# Refining a nanobody against a virulence factor domain-containing protein

The starting design was a nanobody whose three binding loops, CDR1, CDR2 and CDR3, lay across the helices and strands of a virulence factor domain-containing protein from the Terrabacteria group. Every structure and binding effect described here was computed, not measured.

Target sequence, possibly one domain of the protein: MASYQVMYWKHIPSQVKAWDGEAEAKRMLPDYFQAAIDAYAMKDGSTDMDAYLEGWRWGPVEERAGGPQEVVGSLVEELTAANPRSRLLDPKPE

Starting nanobody, numbered sequentially: QVQLQESGGGLVQAGGSLRLSCTTSGFTRGILRISWFRQAPGEEREFVGAILVYLGGTDYADSVKGRFTISRDNAKNTFYLQMNSLKTEDTAVYYCAKLGLDQAGYGGRFTDYWGQGTQVTVSS

A model of the two together, with the target as the first chain:
Amino acid sequence: MASYQVMYWKHIPSQVKAWDGEAEAKRMLPDYFQAAIDAYAMKDGSTDMDAYLEGWRWGPVEERAGGPQEVVGSLVEELTAANPRSRLLDPKPE
Amino acid sequence: QVQLQESGGGLVQAGGSLRLSCTTSGFTRGILRISWFRQAPGEEREFVGAILVYLGGTDYADSVKGRFTISRDNAKNTFYLQMNSLKTEDTAVYYCAKLGLDQAGYGGRFTDYWGQGTQVTVSS
């Protein structure tokens, strides 16, 4: 069992982390996730330093079977499958 | 853990220029902001300026606006503080500092790692 969290900028995921006692793993999502975050920030006017920084949040702590490395790997696969490039690169401001 | 190393400090005449460097020990993915601070003897640490790593936007303290510029090299592992029109009151130890995704994700605005600093002395 490992605990994990997904990092978001507003609604867009950016990275995952998982841990099990002393062991920890982190992994950034593919680069197009950051490209989508940048595009969204430009479109909705969140380019001011304070406004941009306010968008970053860790999601809730959850648990999953497996070690930290296996858990971050499966999370990256799931988040990438749920968020194909075409879906993210057409962002809509809130 | 990404480490920061400052360099480029020294002695300079008033009106002169210096460029400070902040070199990261690894890739900058996961660093949201690089900031420069300074501290003169007997004073509190003072914000100088910052750059957003992903967006590139900058912000500066009023005392240095128009004289200091923060930039990043093409290799993206070194950040610069270009200091022009230096004054004696710019004499301080200059620190480079980072804010990472981990701290920002908990709503933190504070720097989560500091370099060791580099001395800048501006003589009249």
């Amino acid at each position: 069992m490992a605990s994990y969290q997904v990092m978001y900028w507003k609604h867009i995921p950016s990275q995952v982390k998982a841990w099990d006692g002393e062991a920890e793993a982190k992994r950034m999502l593919p680069d197009y996730f950051q490209a989508a975050i940048d595009a969204y920030a430009m479109k909705d006017g969140s380019t001011d330093m304070d406004a941009y920084l306010e968008g970053w949040r860790w999601g809730p702590v959850e648990e999953r079977a497996g070690g930290p490395q296996e858990v971050v790997g499966s999370l990256v696969e799931e988040l990438t499958a749920a968020n194909p490039r075409s879906r993210l690169l057409d962002p809509k401001p809130e | 853990q990404v480490q920061l190393q400052e360099s480029g400090g020294g002695l300079v005449q008033a009106g002169g220029s210096l460029r400070l460097s902040c070199t990261t020990s690894g890739f900058t993915r996961g660093i949201l902001r690089i900031s420069w601070f300074r501290q003169a003897p007997g004073e509190e640490r003072e914000f100088v300026g910052a750059i957003l790593v992903y967006l590139g936007g900058t912000d500066y303290a009023d005392s240095v606006k128009g004289r200091f510029t923060i930039s990043r090299d093409n290799a993206k592992n070194t950040f610069y503080l270009q200091m022009n029109s230096l004054k004696t009151e710019d004499t301080a130890v200059y620190y480079c500092a980072k804010l990472g995704l981990d701290q920002a994700g908990y709503g933190g605005r504070f720097t989560d790692y500091w370099g060791q600093g580099t001395q800048v002395t501006v003589s009249s």

CDR2 covered the target's helical residues Q34, D38, M49, Y52 and L53. CDR3 reached the strands around target M7, K26, W56 and W58, and CDR1 touched both regions. Each trial edited the template, meaning the best design so far.

## The helical patch and the neighbouring strands

Trial 1 combined L52K and L101W. L52 had rested on target M49, Y52 and L53, and L101 on target M7, Q15, M28 and W56. Predicted affinity fell sharply, and the edits were dropped. No reliable complex emerged; a buried charge or an oversized ring could have been responsible.

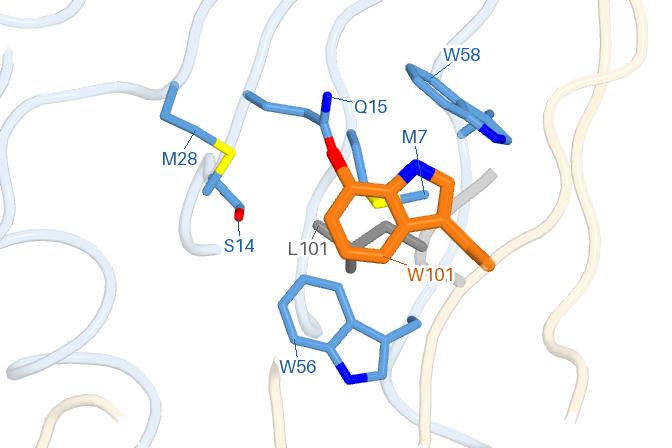
L101W near target M7, M28 and W56, with the old side chain gray, the new one orange and target residues blue. Each close-up shows one of several predicted models, with close polar atoms joined by dashes; only those that persist from model to model count as bonds in the text.

Trial 2 made Y54H and G57T. Y54 had lain against target Q34, while G57 only grazed target M49. The pair was predicted to boost binding and entered the template. H54 kept the tyrosine's contact, and T57 hydrogen-bonded to the backbone of target T47. That bond may have helped anchor CDR2, though neither edit was tested alone.

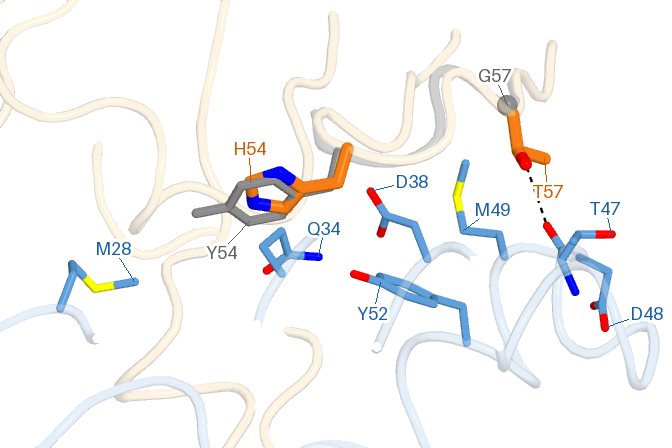
Y54H and G57T near target Q34, T47 and M49.

Trial 3 introduced L55N and D102M. L55 had touched target D38, T47 and Y52; D102 had formed salt bridges with target K17 and K26 and hydrogen bonds with target W58. The variant was expected to be a weaker binder and was set aside. N55 found no lasting partner, M102 traded salt bridges for packing, and binder T57 lost its bond. These losses probably outweighed a new bond from binder H54 to target D38.

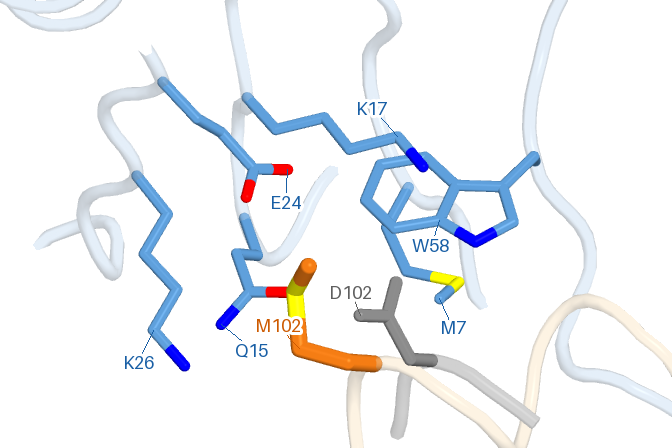
D102M near target K17, K26 and W58.

Trial 4 combined T58M, D59G and R109L. Target M49 had been brushed by T58 and contacted by D59, and target L53 by R109. The edits were expected to reduce affinity and were not kept. M58 and G59 only skimmed target M49, L109 made no stable contact, and binder D102 lost several interactions, suggesting a generally looser fit.

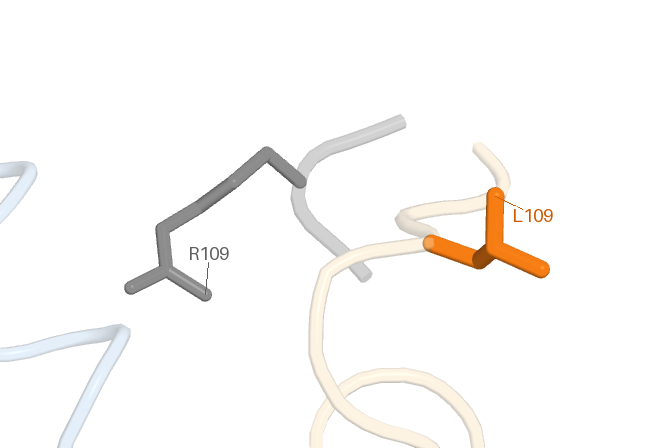
R109L, with the old binder laid onto the new pose and no target residue near enough to draw.

Trial 5 made R33K, L101K and G105A. R33 had touched target M49, L101 had sat among target M7, Q15, M28 and W56, and G105 had shared a backbone hydrogen bond with target W58. Predicted affinity rose, and all three joined the template.

K33 now also reached target L53. K101 lay against target M7 and W56 while hydrogen-bonding to target S14 and Q34, as suits a hydrocarbon stem with a polar tip. A105 nestled against target M7, R57 and W58. Together these gains apparently outweighed the lost hydrogen bonds to target W58 and the lost salt bridge to target K17.

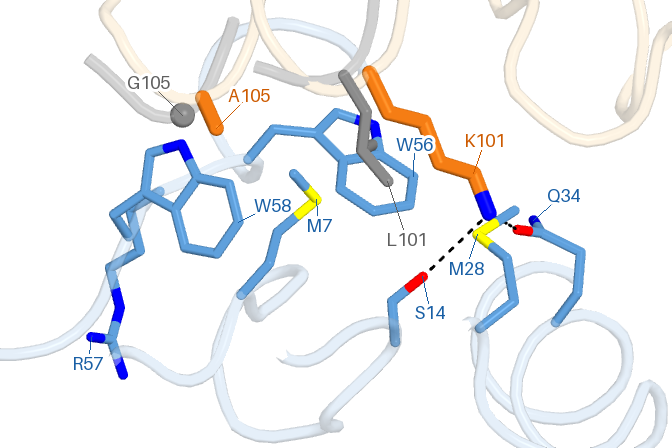
L101K and G105A near target M7, S14, Q34, W56 and W58.

## Charged and aromatic residues of CDR3

Trial 6 paired K101R, at the lysine bonded to target S14 and Q34, with R109E, at the arginine touching target L53. The variant was predicted to bind more weakly and was discarded. R101 reproduced the lysine's contacts, whereas E109 held none. Placing a negative charge near target D50 and E54 may have been the cost.

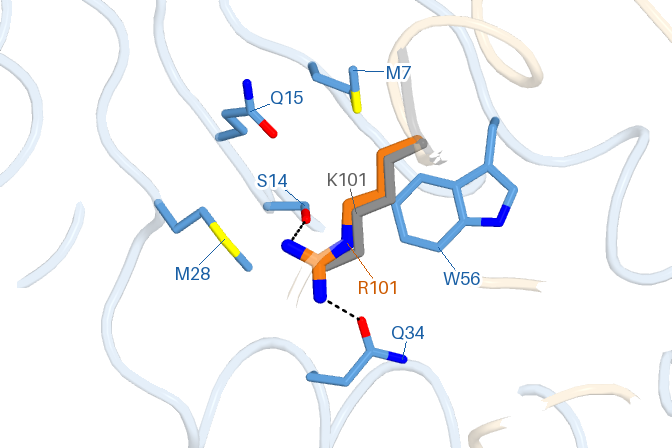
K101R near target M7, S14, Q34 and W56.

Trial 7 made D102R, Y106F and R109G. D102 had bonded to target Q15 and K26, Y106 had engaged target K17 and W58, and R109 had met target L53. The set was predicted to diminish binding greatly, so the template stood. R102 paired with target E24 but brought its positive charge close to target K26, a likely source of repulsion. F106 lost the tyrosine's hydrogen bond, and G109 disengaged.

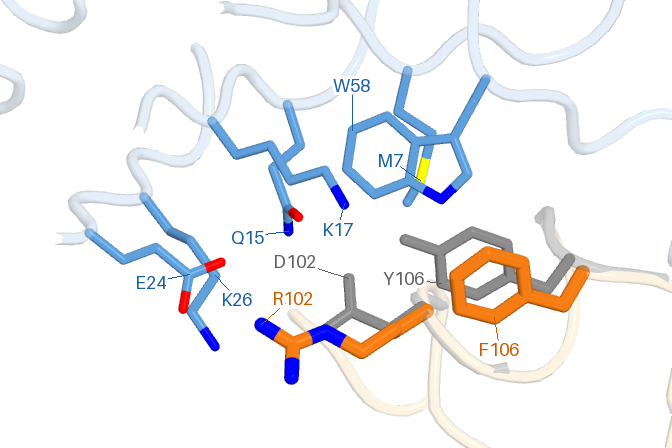
D102R and Y106F near target K17, E24, K26 and W58.

Trial 8 tested Y106E and R109F, replacing the side chains that met target K17 and W58, and target L53, respectively. Predicted affinity was essentially unchanged, and the template was retained. E106 only brushed the tyrosine's partners and F109 had no consistent contact, so neither original side chain appeared indispensable.

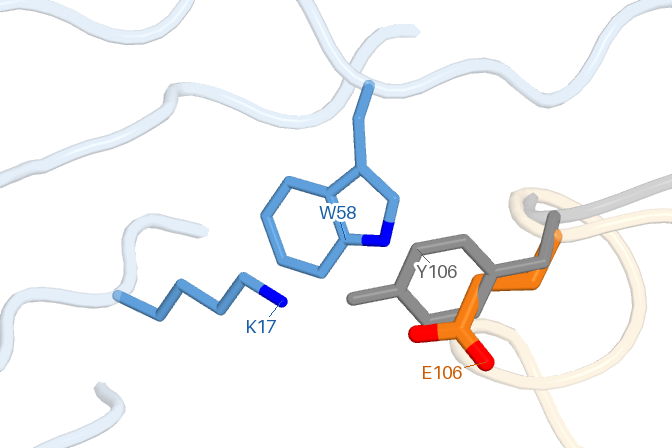
Y106E near target K17 and W58.

## CDR2 packing and the surface around target W56

Trial 9 combined H54N, L55M and D59F. H54 had touched target Q34, L55 target D38, T47 and Y52, and D59 target M49. The result was expected to be a much weaker binder and was dropped. It could not be placed confidently on the target, leaving the cause unresolved.

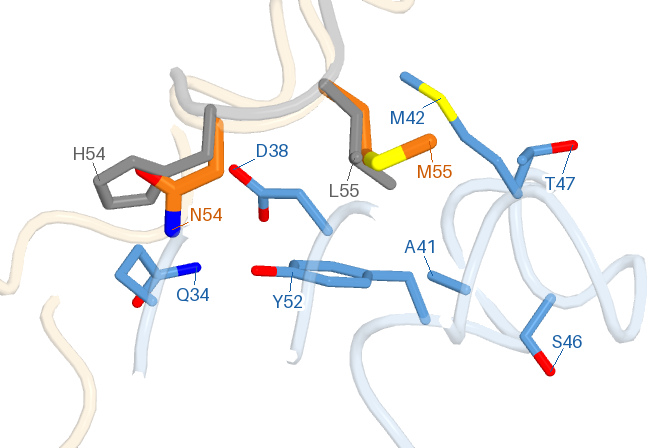
L55M and H54N laid onto the template's pose, near target Q34, D38, T47 and Y52.

Trial 10 made I51D and A104V. I51 had scarcely reached target M49, while A104 had rested on target W56. Predicted affinity fell steeply, and neither edit was kept. No dependable pose was found. Position 51 usually faces a nanobody's core, so a charge there may have disturbed the support for CDR2.

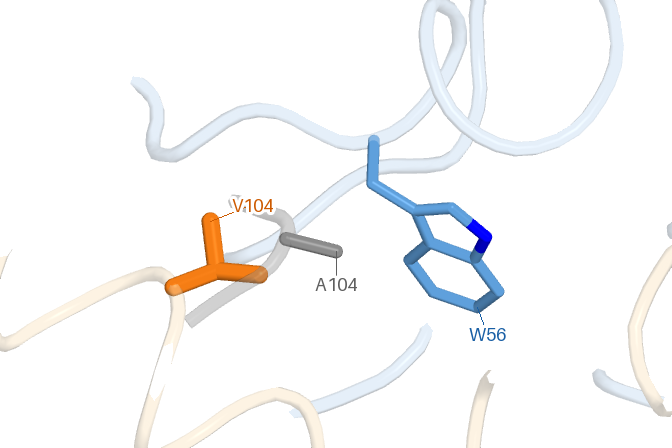
A104V laid onto the template's pose, beside target W56.

Trial 11 paired A104G with R109K, at residues touching target W56 and L53, respectively. The pair was expected to reduce affinity and was rejected. G104 made only glancing contact, K109 made none that lasted, and binder K33, L99 and A105 each lost some packing. A more flexible CDR3 could explain this loosening.

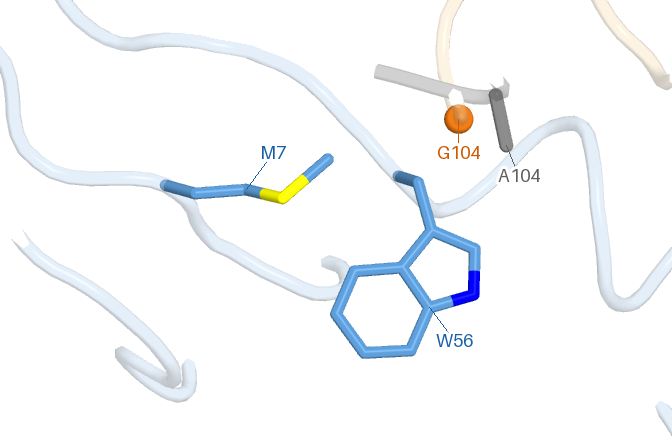
A104G near target M7 and W56.

## CDR1 and the length of CDR3

Trial 12 introduced G30S and F110G. G30 had grazed target M28, and F110 had no regular target partner. The variant was predicted to bind more tightly and became the template. Neither new residue added a contact, but binder F27 settled onto target M28, while binder D102 lost its bond to target Q15. The benefit was presumably indirect, through loop shape.

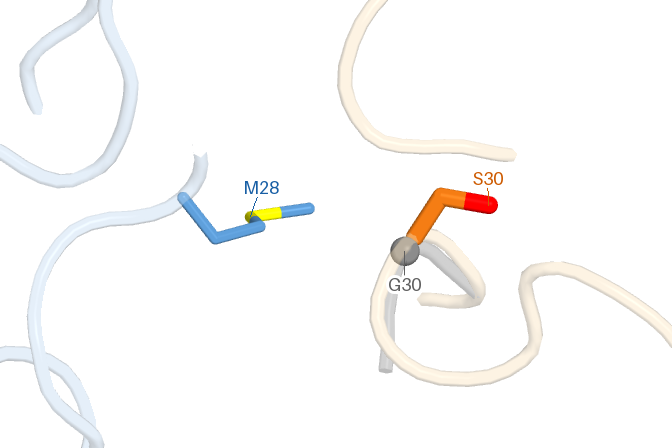
G30S beside target M28.

Trial 13 made K101A and T111P. K101 had touched target M7 and W56 and bonded to target S14 and Q34; T111 had no lasting contact. Predicted affinity stayed about level, and the template was unchanged. A101 kept the packing without the hydrogen bonds. Either those bonds contributed little or the proline offset their loss.

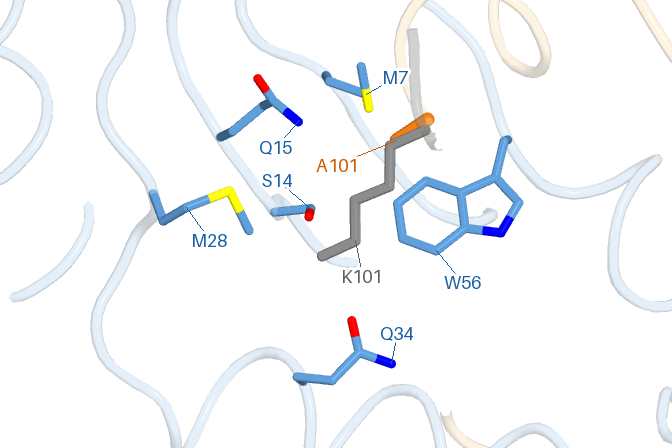
K101A near target M7, S14, Q34 and W56.

Trial 14 combined R29F, L99I and Y106Q. R29 had lain on target M28, bonded to the backbone of target L29 and formed a salt bridge with target D31. L99 had touched target L53, and Y106 target K17 and W58. The edits were predicted to diminish binding and were dropped. F29 kept only the packing, while I99 and Q106 barely reached the target. Losing the arginine's polar contacts was one plausible cause.

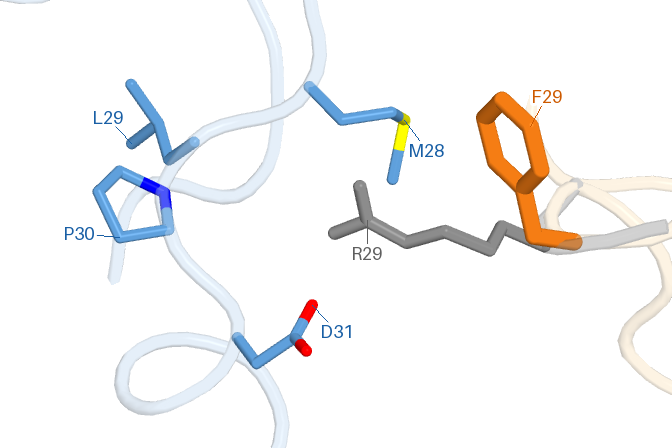
R29F near target M28, L29 and D31.

Trial 15 paired Y106S with T111P. Y106 had bonded to target K17 and leaned on target W58, while T111 had no steady partner. The pair was expected to enhance affinity and was carried forward. S106 hardly touched the target and P111 remained unengaged, although binder D102 regained its bond to target Q15. The contacts did not readily explain the gain; proline may have stiffened the base of CDR3.

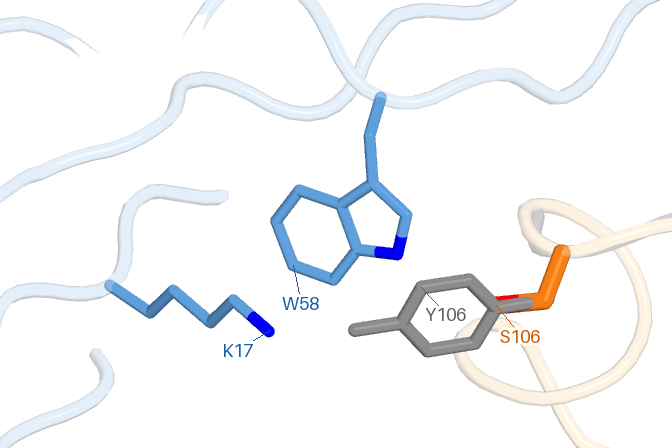
Y106S near target K17 and W58.

Trial 16 made L32F and D102I. L32 had rested on target L53 and W56, and D102 had bonded to target Q15 and K26. The variant was predicted to bind far more weakly and was discarded. F32 additionally reached target Y52 and I102 packed broadly, but the aspartate's polar bonds vanished, and binder L55, L99 and K101 each lost a contact. Extra hydrophobic surface apparently could not compensate.

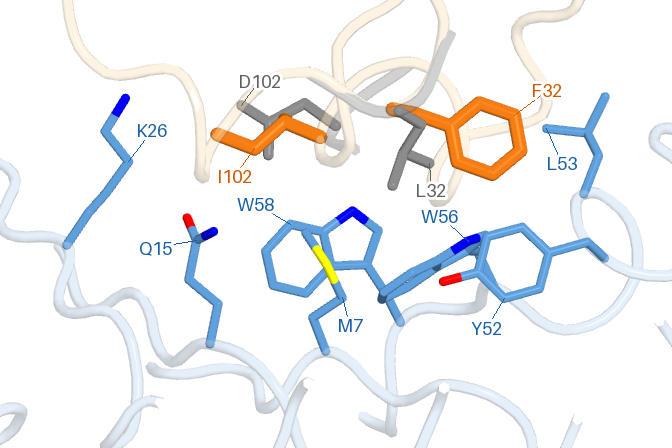
D102I and L32F near target Q15, K26, Y52, L53 and W56.

Trial 17 tested K101I and S106Y. K101 had touched target M7, M28 and W56 and bonded to target S14 and Q34; S106 had skimmed target W58. Predicted affinity fell, and the template stood. Y106 recovered its earlier contacts, but I101 kept only target M7 and W56. The branched side chain may have fitted poorly, or restoring tyrosine may have undone an earlier gain.

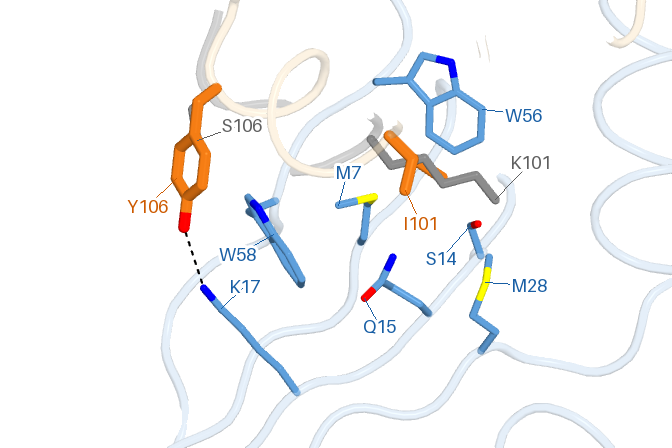
K101I and S106Y near target M7, K17, W56 and W58.

Trial 18 combined the same K101I edit with S30D, at a serine that had brushed target M28. This design was expected to be a weaker binder and was not kept. D30 bonded to target Q15 and K26, but binder D102 lost its bond to that glutamine, and I101 again lacked the lysine's hydrogen bonds. Isoleucine was the shared suspect, though the two aspartates may also have competed.

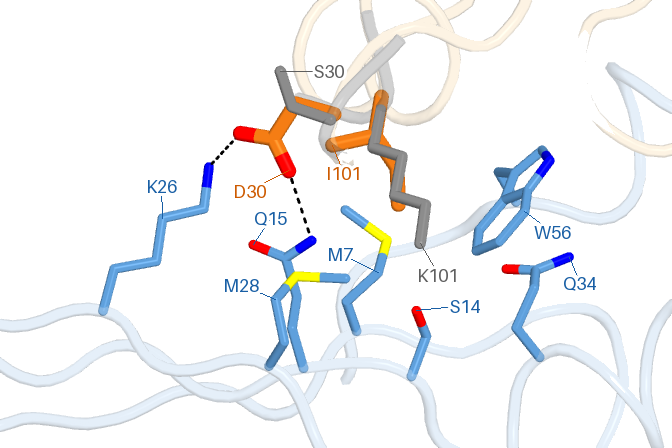
K101I and S30D near target M7, Q15, K26 and W56.

Trial 19 introduced L32W and K33F. L32 had touched target L53 and W56, and K33 target M49 and L53. The edits were expected to reduce affinity severely and were dropped. No convincing complex was obtained, perhaps because two large rings crowded the target's helix.

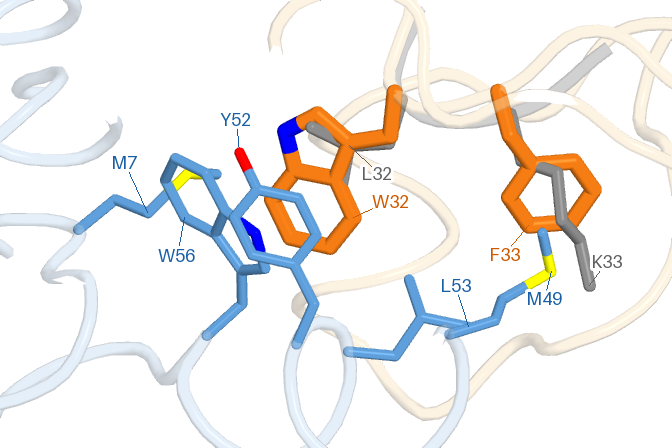
L32W and K33F laid onto the template's pose, near target M49, L53 and W56.

## The whole interface

The best design came from trial 15 and was predicted to bind far more tightly than the start, with a confidently modelled interface. It carried G30S, R33K, Y54H, G57T, L101K, G105A, Y106S, F110G and T111P.

Final nanobody: QVQLQESGGGLVQAGGSLRLSCTTSGFTRSILKISWFRQAPGEEREFVGAILVHLGTTDYADSVKGRFTISRDNAKNTFYLQMNSLKTEDTAVYYCAKLGKDQAASGGRGPDYWGQGTQVTVSS

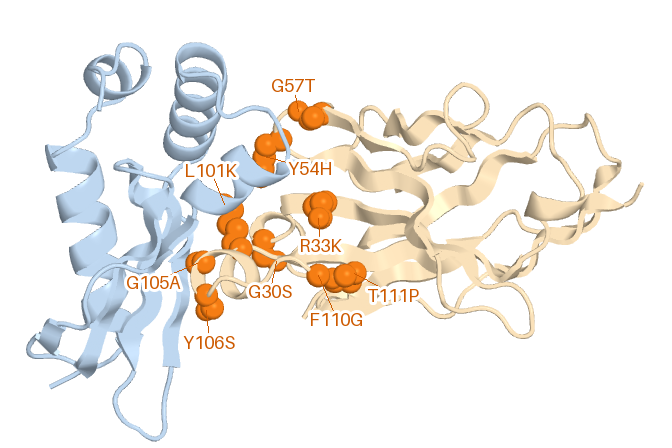
The final complex, with the target pale blue, the binder pale orange and side chains that differ from the start as orange spheres.

On the target's helical patch of M49, Y52 and L53, the predictions favored aliphatic packing from binder L32, K33, L52, L55 and L99. Around it they favored polar residues: binder H54 against target Q34, T57 bonded to the target backbone, and R29 paired with target D31.

On the strands, they favored aspartate at binder position 102, facing target Q15 and K26, and a small alanine at 105 against target W58. Lysine suited the mixed polar and hydrophobic site around position 101, although alanine was tolerated alongside P111. The preferred S30, S106, G110 and P111 needed little or no direct contact.

The predictions disfavored designs with aromatic residues at binder positions 32 and 33, charges at 51 or 52, isoleucine or tryptophan at 101, or any tested replacement of L55, D59, D102 or A104. Because edits always came in groups, these preferences apply most securely to the combinations tried.